The target was an acyl carrier protein from the Bacillus cereus group: MKSISNINDTIQKFVVEIEPRNQLPLELNSNFIDDLWFDSLSFIALIVSIETEYDIEINPENLVLDEIKTIEDLSILIFNTLKEKE

The starting binder was this nanobody, numbered sequentially along its chain: QVQLVESGGGLVQTGDSLRLSCAASGRTDSIVAAGWFRQAPGKERELVAAIVVSRGTEYYADFAKGRFTISRDNAKNMLYLRMSSLKPEDTAVYYCAAEARNSSRSRPTYHRYWGQGTQVTVSS

Predicted starting complex, target first:
């Protein structure tokens, strides 16, 4: 089972790959829209990268940018998704 | 390396339906996500709907849910937005967008492509 710390590191790697203006390390409370220069389509690209990396399917109803705003928010969602797959 | 061309915009009345089309050409096999954005005068560009290429998963802005449908024809490299129950607040320039990933490199790179936009005007 992947730890939240490992999930945070993976998310940060993808964030920098998708939007290179970001430089590691990133704050866990960094907001995708406000701090990381993401829009909804780049956020979807991040989700696709994560789904491929972990071989999971994230329920689209859980992916609302008003509710999943920060790296930490997404890490918790991914951790819980992986836990359910067990 | 990806070109996007929108069509289907126009002037319609409140309550009408309209279908927007987006033709993709070039390195279309690199596209991982595609969608529609809109921008009204004086406002920031906002997502309308998006689709994940690999799985077909659809995402909609709250204002679009129940009224708008995104779809894709993979064989023709076409992306569509069917808009129904149109309202004056839907008046905007609508843009097709694609996110492409170059996976042939040891470190993948991502690129955003935009169409030129198509005007949709909904009269009261």
């Amino acid at each position: 089972m992947k730890s939240i710390s490992n999930i945070n590191d993976t998310i940060q790697k993808f964030v920098v790959e998708i939007e290179p203006r970001n430089q590691l390390p990133l704050e866990l409370n960094s907001n995708f829209i406000d701090d990381l220069w993401f829009d909804s389509l780049s956020f979807i690209a991040l989700i696709v990268s994560i789904e491929t990396e972990y071989d999971i399917e994230i329920n689209p109803e859980n992916l609302v940018l008003d509710e999943i705003k920060t790296i930490e928010d997404l890490s918790i969602l991914i951790f819980n998704t992986l836990k359910e797959k067990e | 390396q990806v070109q996007l061309v929108e069509s289907g915009g126009g002037l319609v009345q409140t309550g009408d339906s309209l279908r927007l089309s987006c033709a993709a050409s070039g390195r279309t096999d690199s596209i991982v996500a595609a969608g529609w954005f809109r921008q009204a005068p004086g406002k920031e560009r906002e997502l309308v709907a998006a689709i994940v290429v690999s799985r077909g998963t659809e995402y909609y802005a709250d204002f679009a849910k129940g009224r708008f449908t995104i779809s894709r024809d993979n064989a023709k490299n076409m992306l569509y937005l069917r808009m129904s129950s149109l309202k004056p607040e839907d008046t905007a320039v609508y843009y097709c967008a694609a996110e492409a990933r170059n996976s042939s490199r040891s470190r993948p790179t991502y690129h955003r492509y935009w169409g030129q936009g198509t005007q949709v005007t909904v009269s009261s």

All structures and outcomes here came from computer prediction, and binding was never measured.

The first round combined p.Ala34Arg in CDR1 with p.Tyr110Arg and p.Arg112Asn in CDR3. On the target, Ala34 had grazed Leu41, Tyr110 had rested on Glu17 and Ile18 and hydrogen-bonded to Ser49, and Arg112 had touched Leu41 and made a salt bridge with Asp39. Computed binding went down, and the starting design stayed. The variant could not be placed reliably, so no single mutation could be blamed.

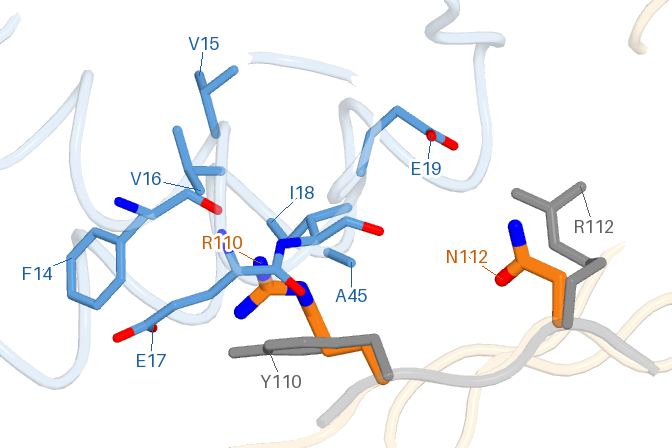
Mutations p.Tyr110Arg and p.Arg112Asn laid onto the earlier pose near target Glu17, Ile18 and Glu19, with old side chains gray, new ones orange and target residues blue. In every panel, a dashed line is a polar contact in that particular model; the text goes by what most predictions agree on, which may be fewer bonds.

Next came p.Arg55Tyr and p.Thr57Leu in CDR2, along with p.Tyr110Asn. Arg55 had formed salt bridges with the target's Glu51 and Glu57, Thr57 had leaned on its Pro60, and Tyr110 had met its Glu17, Ile18 and Ser49. The trio was predicted to be deleterious and was dropped. No dependable pose emerged, perhaps because a positive charge and an aromatic ring had gone at once.

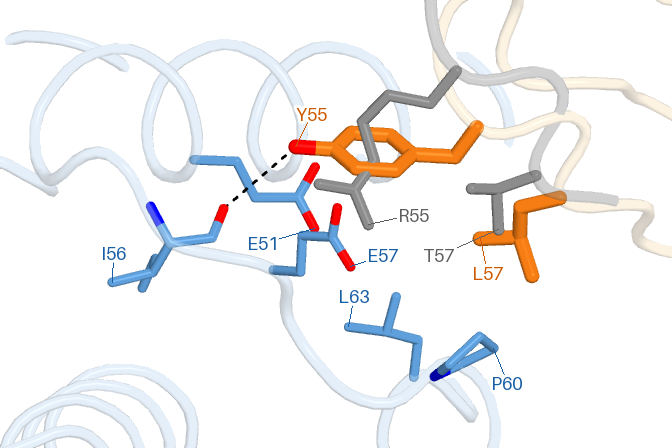
Mutations p.Arg55Tyr and p.Thr57Leu with target Glu51, Glu57 and Pro60.

Round three made one CDR2 mutation, p.Val52Thr, where valine had only brushed the target's Ile44 and Val48. Computed binding went up sharply, and this became the best design so far. Threonine settled against Val48. It has nearly valine's shape, with a hydroxyl in place of a methyl, and may have suited a partly exposed spot, though that one contact hardly explained so large a gain.

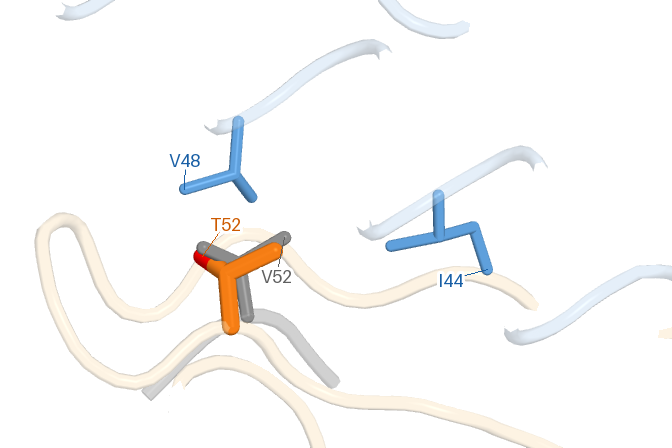
Mutation p.Val52Thr with target Ile44 and Val48.

With Thr52 in place, p.Glu99Asn altered a CDR3 residue that had lain against the target's Leu41 and Ala45. It was predicted to diminish binding greatly and was discarded. The complex had no trustworthy pose. Asparagine is one carbon shorter, and may have offered too little hydrocarbon to this nonpolar patch.

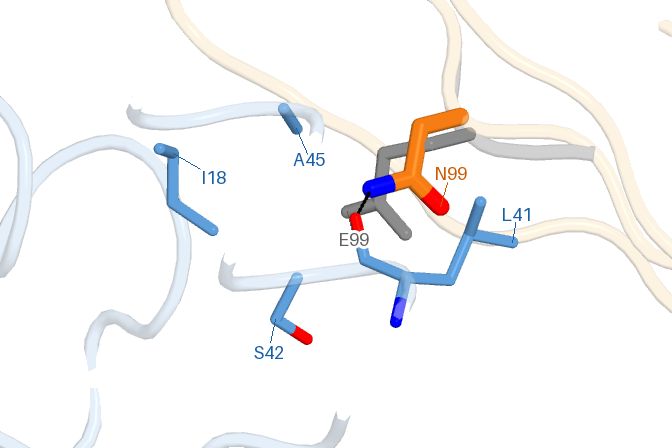
Mutation p.Glu99Asn with target Leu41, Ser42 and Ala45.

Round five paired p.Glu99Ile, at that same spot, with p.Ala33Val in CDR1, where alanine had scarcely reached the target's Leu41 and Ile44. The pair was predicted to be beneficial, and both were carried forward. Val33 now pressed on Leu41, Ile44 and Ala45, while Ile99 covered Leu41, Ser42 and Ala45. Branched hydrocarbons plausibly fitted this greasy helical face more snugly, but their separate contributions were unresolved.

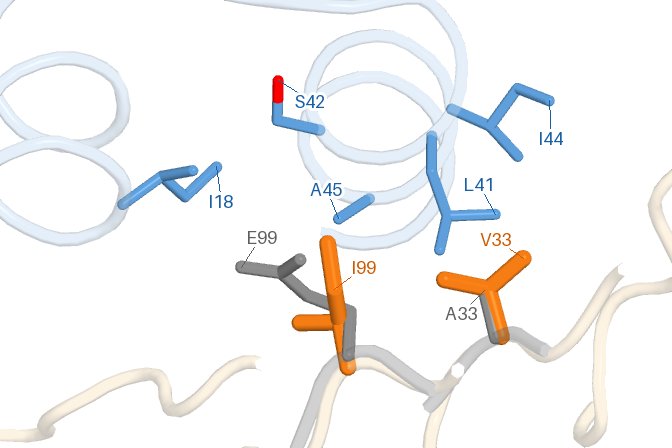
Mutations p.Glu99Ile and p.Ala33Val with target Leu41, Ser42, Ile44 and Ala45.

Then came p.Gly35Leu in CDR1, with p.Arg55Gly and p.Tyr59Leu in CDR2. Across the interface, Gly35 had skimmed Leu41, Arg55 had bonded to Glu51, Glu57 and the Ile56 backbone, and Tyr59 had covered Ile44, Pro60 and Leu63. Computed binding went down steeply, and none was kept. The pose became uncertain; crowding near Leu41, lost salt bridges and the missing ring were all possible causes.

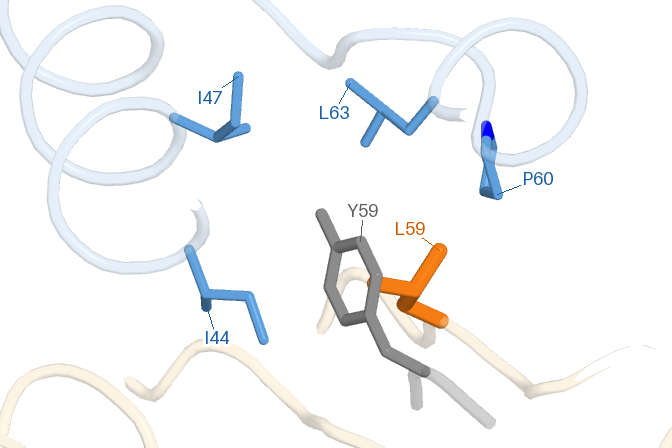
Mutation p.Tyr59Leu with target Ile44, Pro60 and Leu63.

In round seven, p.Arg112Met replaced the arginine that paired with the target's Asp39 and touched its Leu41. This was predicted to diminish binding, so arginine stayed. Methionine still reached Leu41 but offered Asp39 nothing, suggesting that the carboxylate needed a polar partner.

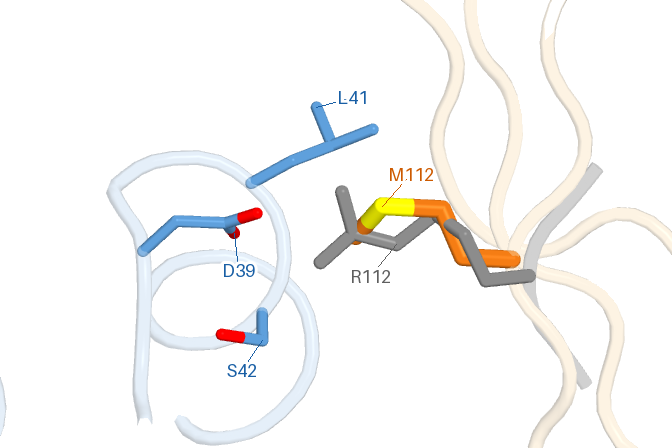
Mutation p.Arg112Met with target Asp39, Leu41 and Ser42.

The mutation p.Val32Lys changed a CDR1 residue with no lasting target contact. Computed binding went down, and valine was retained. Lysine found no steady partner either, so the contacts did not explain the loss; an effect on loop shape was one possibility.

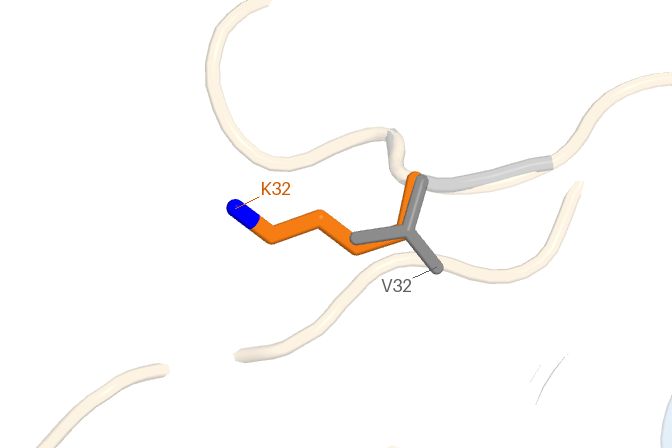
Mutation p.Val32Lys, with no target residue near enough to draw.

Round nine grouped p.Ser54Glu, p.Glu58Arg and p.Tyr59Phe in CDR2. Ser54 and Glu58 had just grazed the target's Val48 and Pro60, respectively, while Tyr59 had lain on its Ile44, Pro60 and Leu63. The set was predicted to be neutral and was not adopted. Glu54 brushed the target's Thr52, Arg58 made no stable contact, and Phe59 kept all of tyrosine's partners. The ring, more than its hydroxyl, seemed to matter.

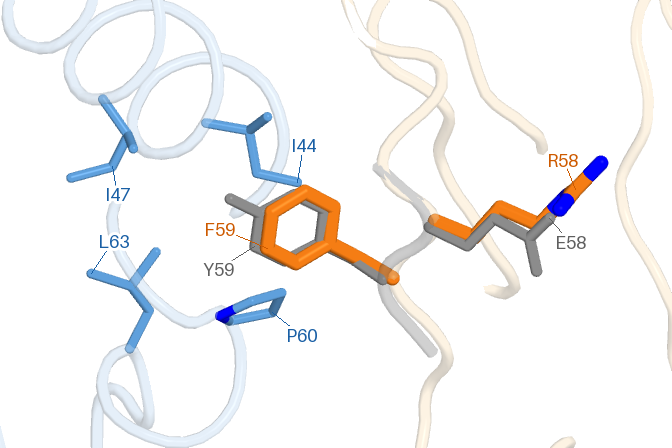
Mutations p.Tyr59Phe and p.Glu58Arg with target Ile44, Pro60 and Leu63.

The following round tried p.Val33Ser and p.Ile99Leu, at residues that together had covered the target's Leu41, Ser42, Ile44 and Ala45. They were predicted to be strongly deleterious and were set aside. Ser33 only skimmed Leu41 and Ile44, and Leu99 held Leu41 alone. The binder's Arg112 gained bonds to target Glu19 and Ser42, and its Phe37 reached Ser40, but these apparently could not replace close packing on the helix.

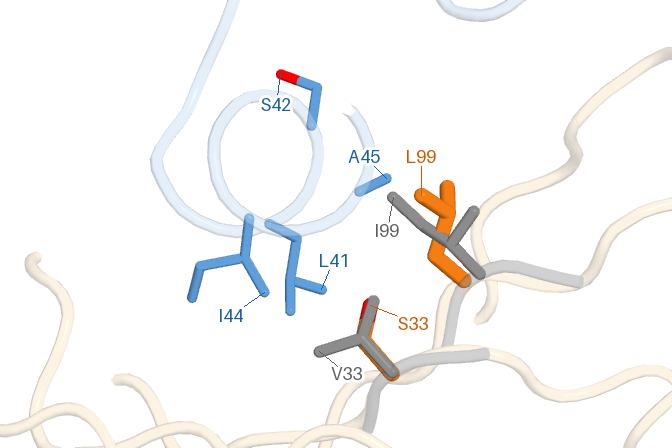
Mutations p.Ile99Leu and p.Val33Ser with target Leu41, Ile44 and Ala45.

With p.Tyr110Ile, round eleven exchanged the ring that rested on the target's Glu17 and Ile18 and hydrogen-bonded to its Ser49. Computed binding went down a long way, so tyrosine remained. Isoleucine kept only Ile18, and the binder's Ile99 lost target Ser42, although its Arg101 and Arg112 picked up hydrogen bonds to Ser49 and Ser42, respectively. Tyrosine's reach, flat face and hydroxyl probably served this site together.

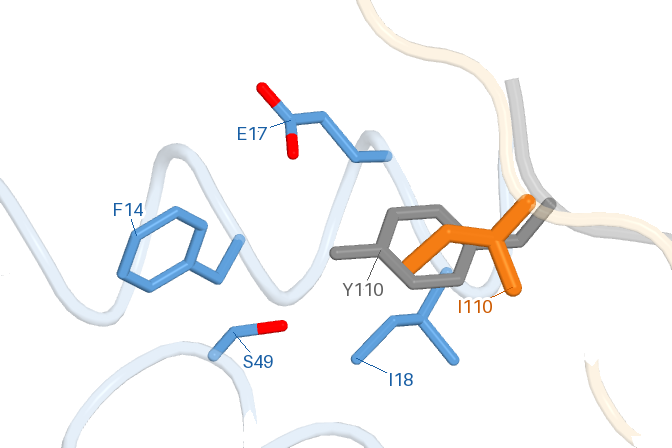
Mutation p.Tyr110Ile with target Glu17, Ile18 and Ser49.

Elsewhere in CDR3, p.Arg105Gly removed a side chain that had no persistent contact with the target. Computed binding was essentially unchanged, and the best design so far stood. Glycine made no steady contact either, consistent with a position outside the interface.

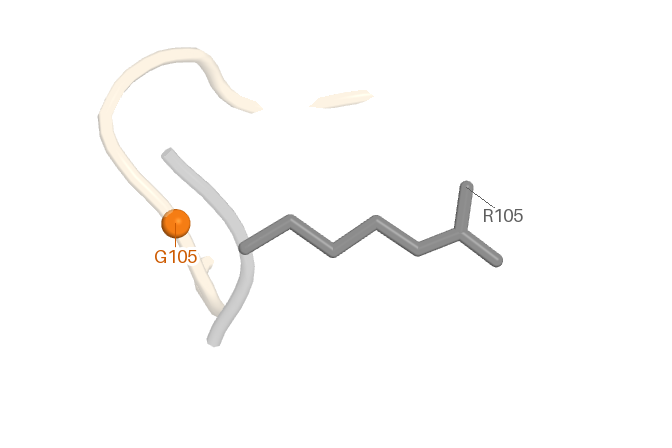
Mutation p.Arg105Gly, with no target residue within drawing range.

Round thirteen brought together p.Glu58Arg, p.Ser106Pro and p.Arg112Gln. Glu58 had lightly touched the target's Pro60, Ser106 in CDR3 had held nothing steadily, and Arg112 had engaged the target's Asp39 and Leu41. The combination was predicted to boost binding, and all three were kept.

Gln112 hydrogen-bonded to Asp39 and stayed on Leu41, supplying the polar partner that methionine had not. Arg58 still only grazed Pro60, and Pro106 stayed clear of the target. The binder's Phe37 gained target Ser40, while its Arg55 lost the bridge to Glu51. Proline may have stiffened the loop, and Arg58 may have suited an acidic target, but no mutation could be credited alone.

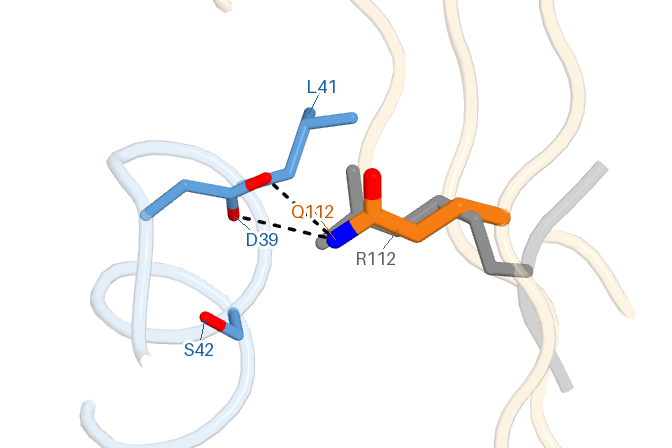
Mutation p.Arg112Gln with target Asp39, Leu41 and Ser42.

On that background came p.Ala50Leu in CDR2, p.Arg55Ile and p.Ile99Trp. On the target side, Ala50 had brushed Ile44, Arg55 had held Glu57 and the Ile56 backbone, and Ile99 had covered Leu41, Ser42 and Ala45. Computed binding went down heavily, and the variant was abandoned. It had no convincing pose. Added bulk may have crowded the helix, and isoleucine could not form arginine's salt bridge.

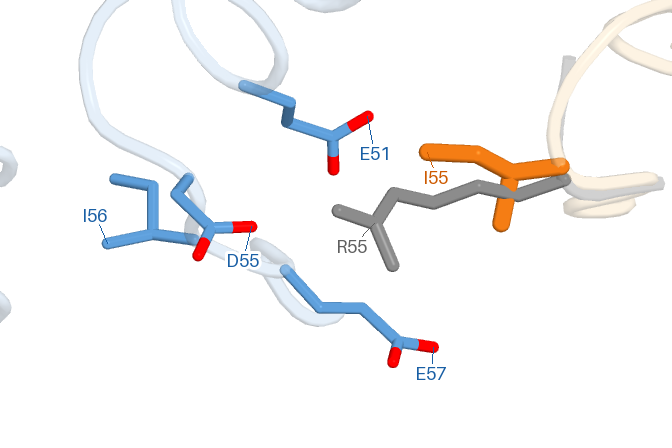
Mutation p.Arg55Ile laid onto the earlier pose near target Glu51, Ile56 and Glu57.

Round fifteen tested p.Arg55Tyr alone, replacing the partner of the target's Glu57 and Ile56 backbone. It was predicted to be deleterious, and arginine was retained. Tyrosine preserved the backbone hydrogen bond and lay against Glu51, Ile56 and Glu57, but made no salt bridge. At this acidic edge, charge appeared to be worth more than broader packing.

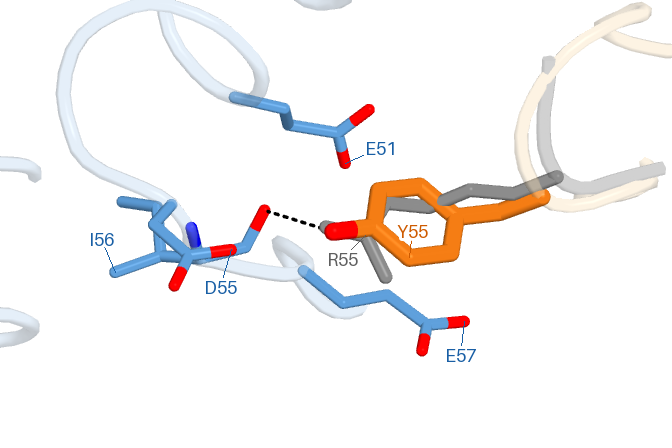
Mutation p.Arg55Tyr with target Glu51, Ile56 and Glu57.

Next, p.Tyr59Gly took away the side chain spanning the target's Ile44, Pro60 and Leu63. This was predicted to diminish binding severely and was not pursued. Glycine hardly met Pro60 and Leu63. The binder's Thr57 reached Leu63, but its Arg55 lost the bridge to target Glu57, and its Asp62 came near the like-charged target Asp66. The ring probably both covered a hydrophobic patch and positioned its neighbours.

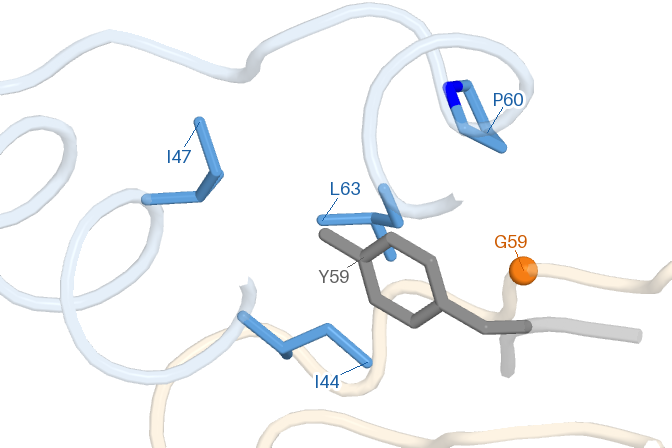
Mutation p.Tyr59Gly with target Ile44, Pro60 and Leu63.

Round seventeen restored two starting residues through p.Ile99Glu and p.Gln112Arg. Ile99 had touched the target's Leu41, Ser42 and Ala45, and Gln112 its Asp39 and Leu41. The pair was predicted to be neutral, leaving the best design so far in place. Glu99 kept only Ala45, and the binder's Phe37 lost target Ser40, but Arg112 recovered the Asp39 salt bridge. The changes may have offset one another; either way, neither Ile99 nor Gln112 looked indispensable.

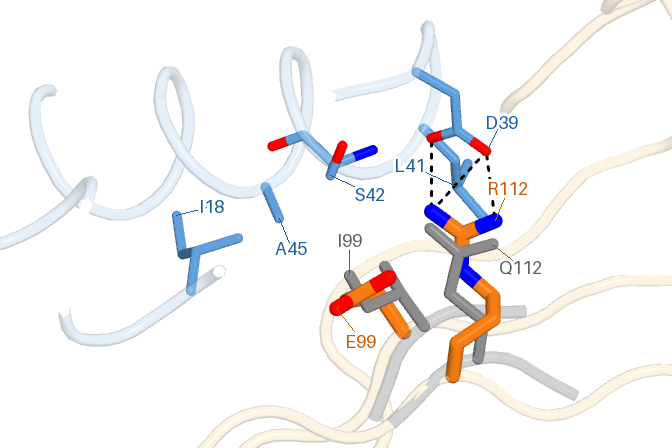
Mutations p.Ile99Glu and p.Gln112Arg with target Asp39, Leu41 and Ala45.

Round eighteen joined p.Arg55Asn and p.Thr57Tyr with p.Ala97Val in CDR3. Arg55 had gripped the target's Glu57 and Ile56 backbone, Thr57 had rested on its Pro60, and Ala97 had grazed its Leu41. Computed binding went down substantially, and none was adopted. Tyr57 now lay on target Glu57 and Pro60, and Val97 on Leu41, but Asn55 merely brushed Glu51. The binder's Gln112 also lost Leu41, and its Phe37 lost Ser40. The missing salt bridge and crowding around Leu41 were both plausible causes.

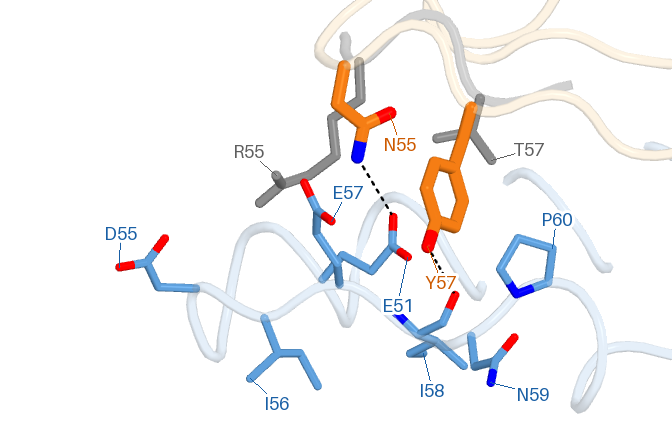
Mutations p.Thr57Tyr and p.Arg55Asn with target Glu51, Glu57 and Pro60.

The overall best design came from round thirteen and carried p.Ala33Val, p.Val52Thr, p.Glu58Arg, p.Glu99Ile, p.Ser106Pro and p.Arg112Gln. Its modelled interface was confident, and its computed binding was far above the start's.

Its sequence was: QVQLVESGGGLVQTGDSLRLSCAASGRTDSIVVAGWFRQAPGKERELVAAITVSRGTRYYADFAKGRFTISRDNAKNMLYLRMSSLKPEDTAVYYCAAIARNSSRPRPTYHQYWGQGTQVTVSS

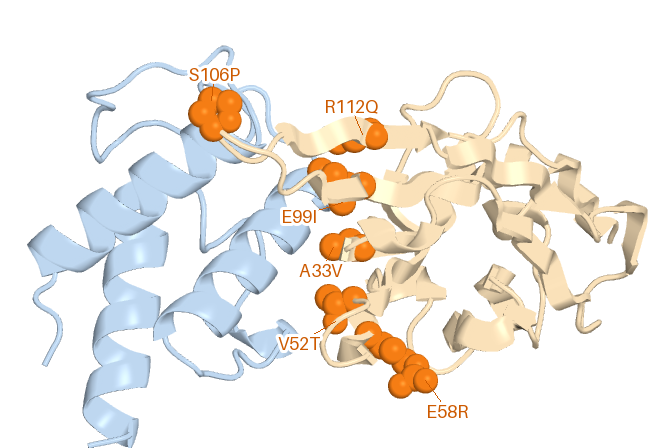
The whole final complex, with the target pale blue, the binder pale orange and side chains differing from the start as orange spheres.

The predictions favored a snug fit over the target's Leu41, Ile44, Ala45 and Val48, provided by the binder's Val33, Thr52 and Ile99, with glutamate also workable at 99. They favored an aromatic ring at binder position 59, over target Ile44, Pro60 and Leu63, and tyrosine at 110, against Glu17, Ile18 and Ser49. The target's acidic edges were best met by arginine at 55, facing Glu57, and glutamine or arginine at 112, facing Asp39. Framework Phe37 and Leu47 added packing around target Ser40, and Lys65 paired with target Glu61.

The predictions argued against removing either ring or the charge at 55, putting asparagine at 99, or leaving Asp39 without a polar partner. Lysine at 32 also fared poorly, for unclear reasons. Extra bulk at binder positions 34, 35, 50 and 97 warranted caution, though it was only ever tried alongside other mutations.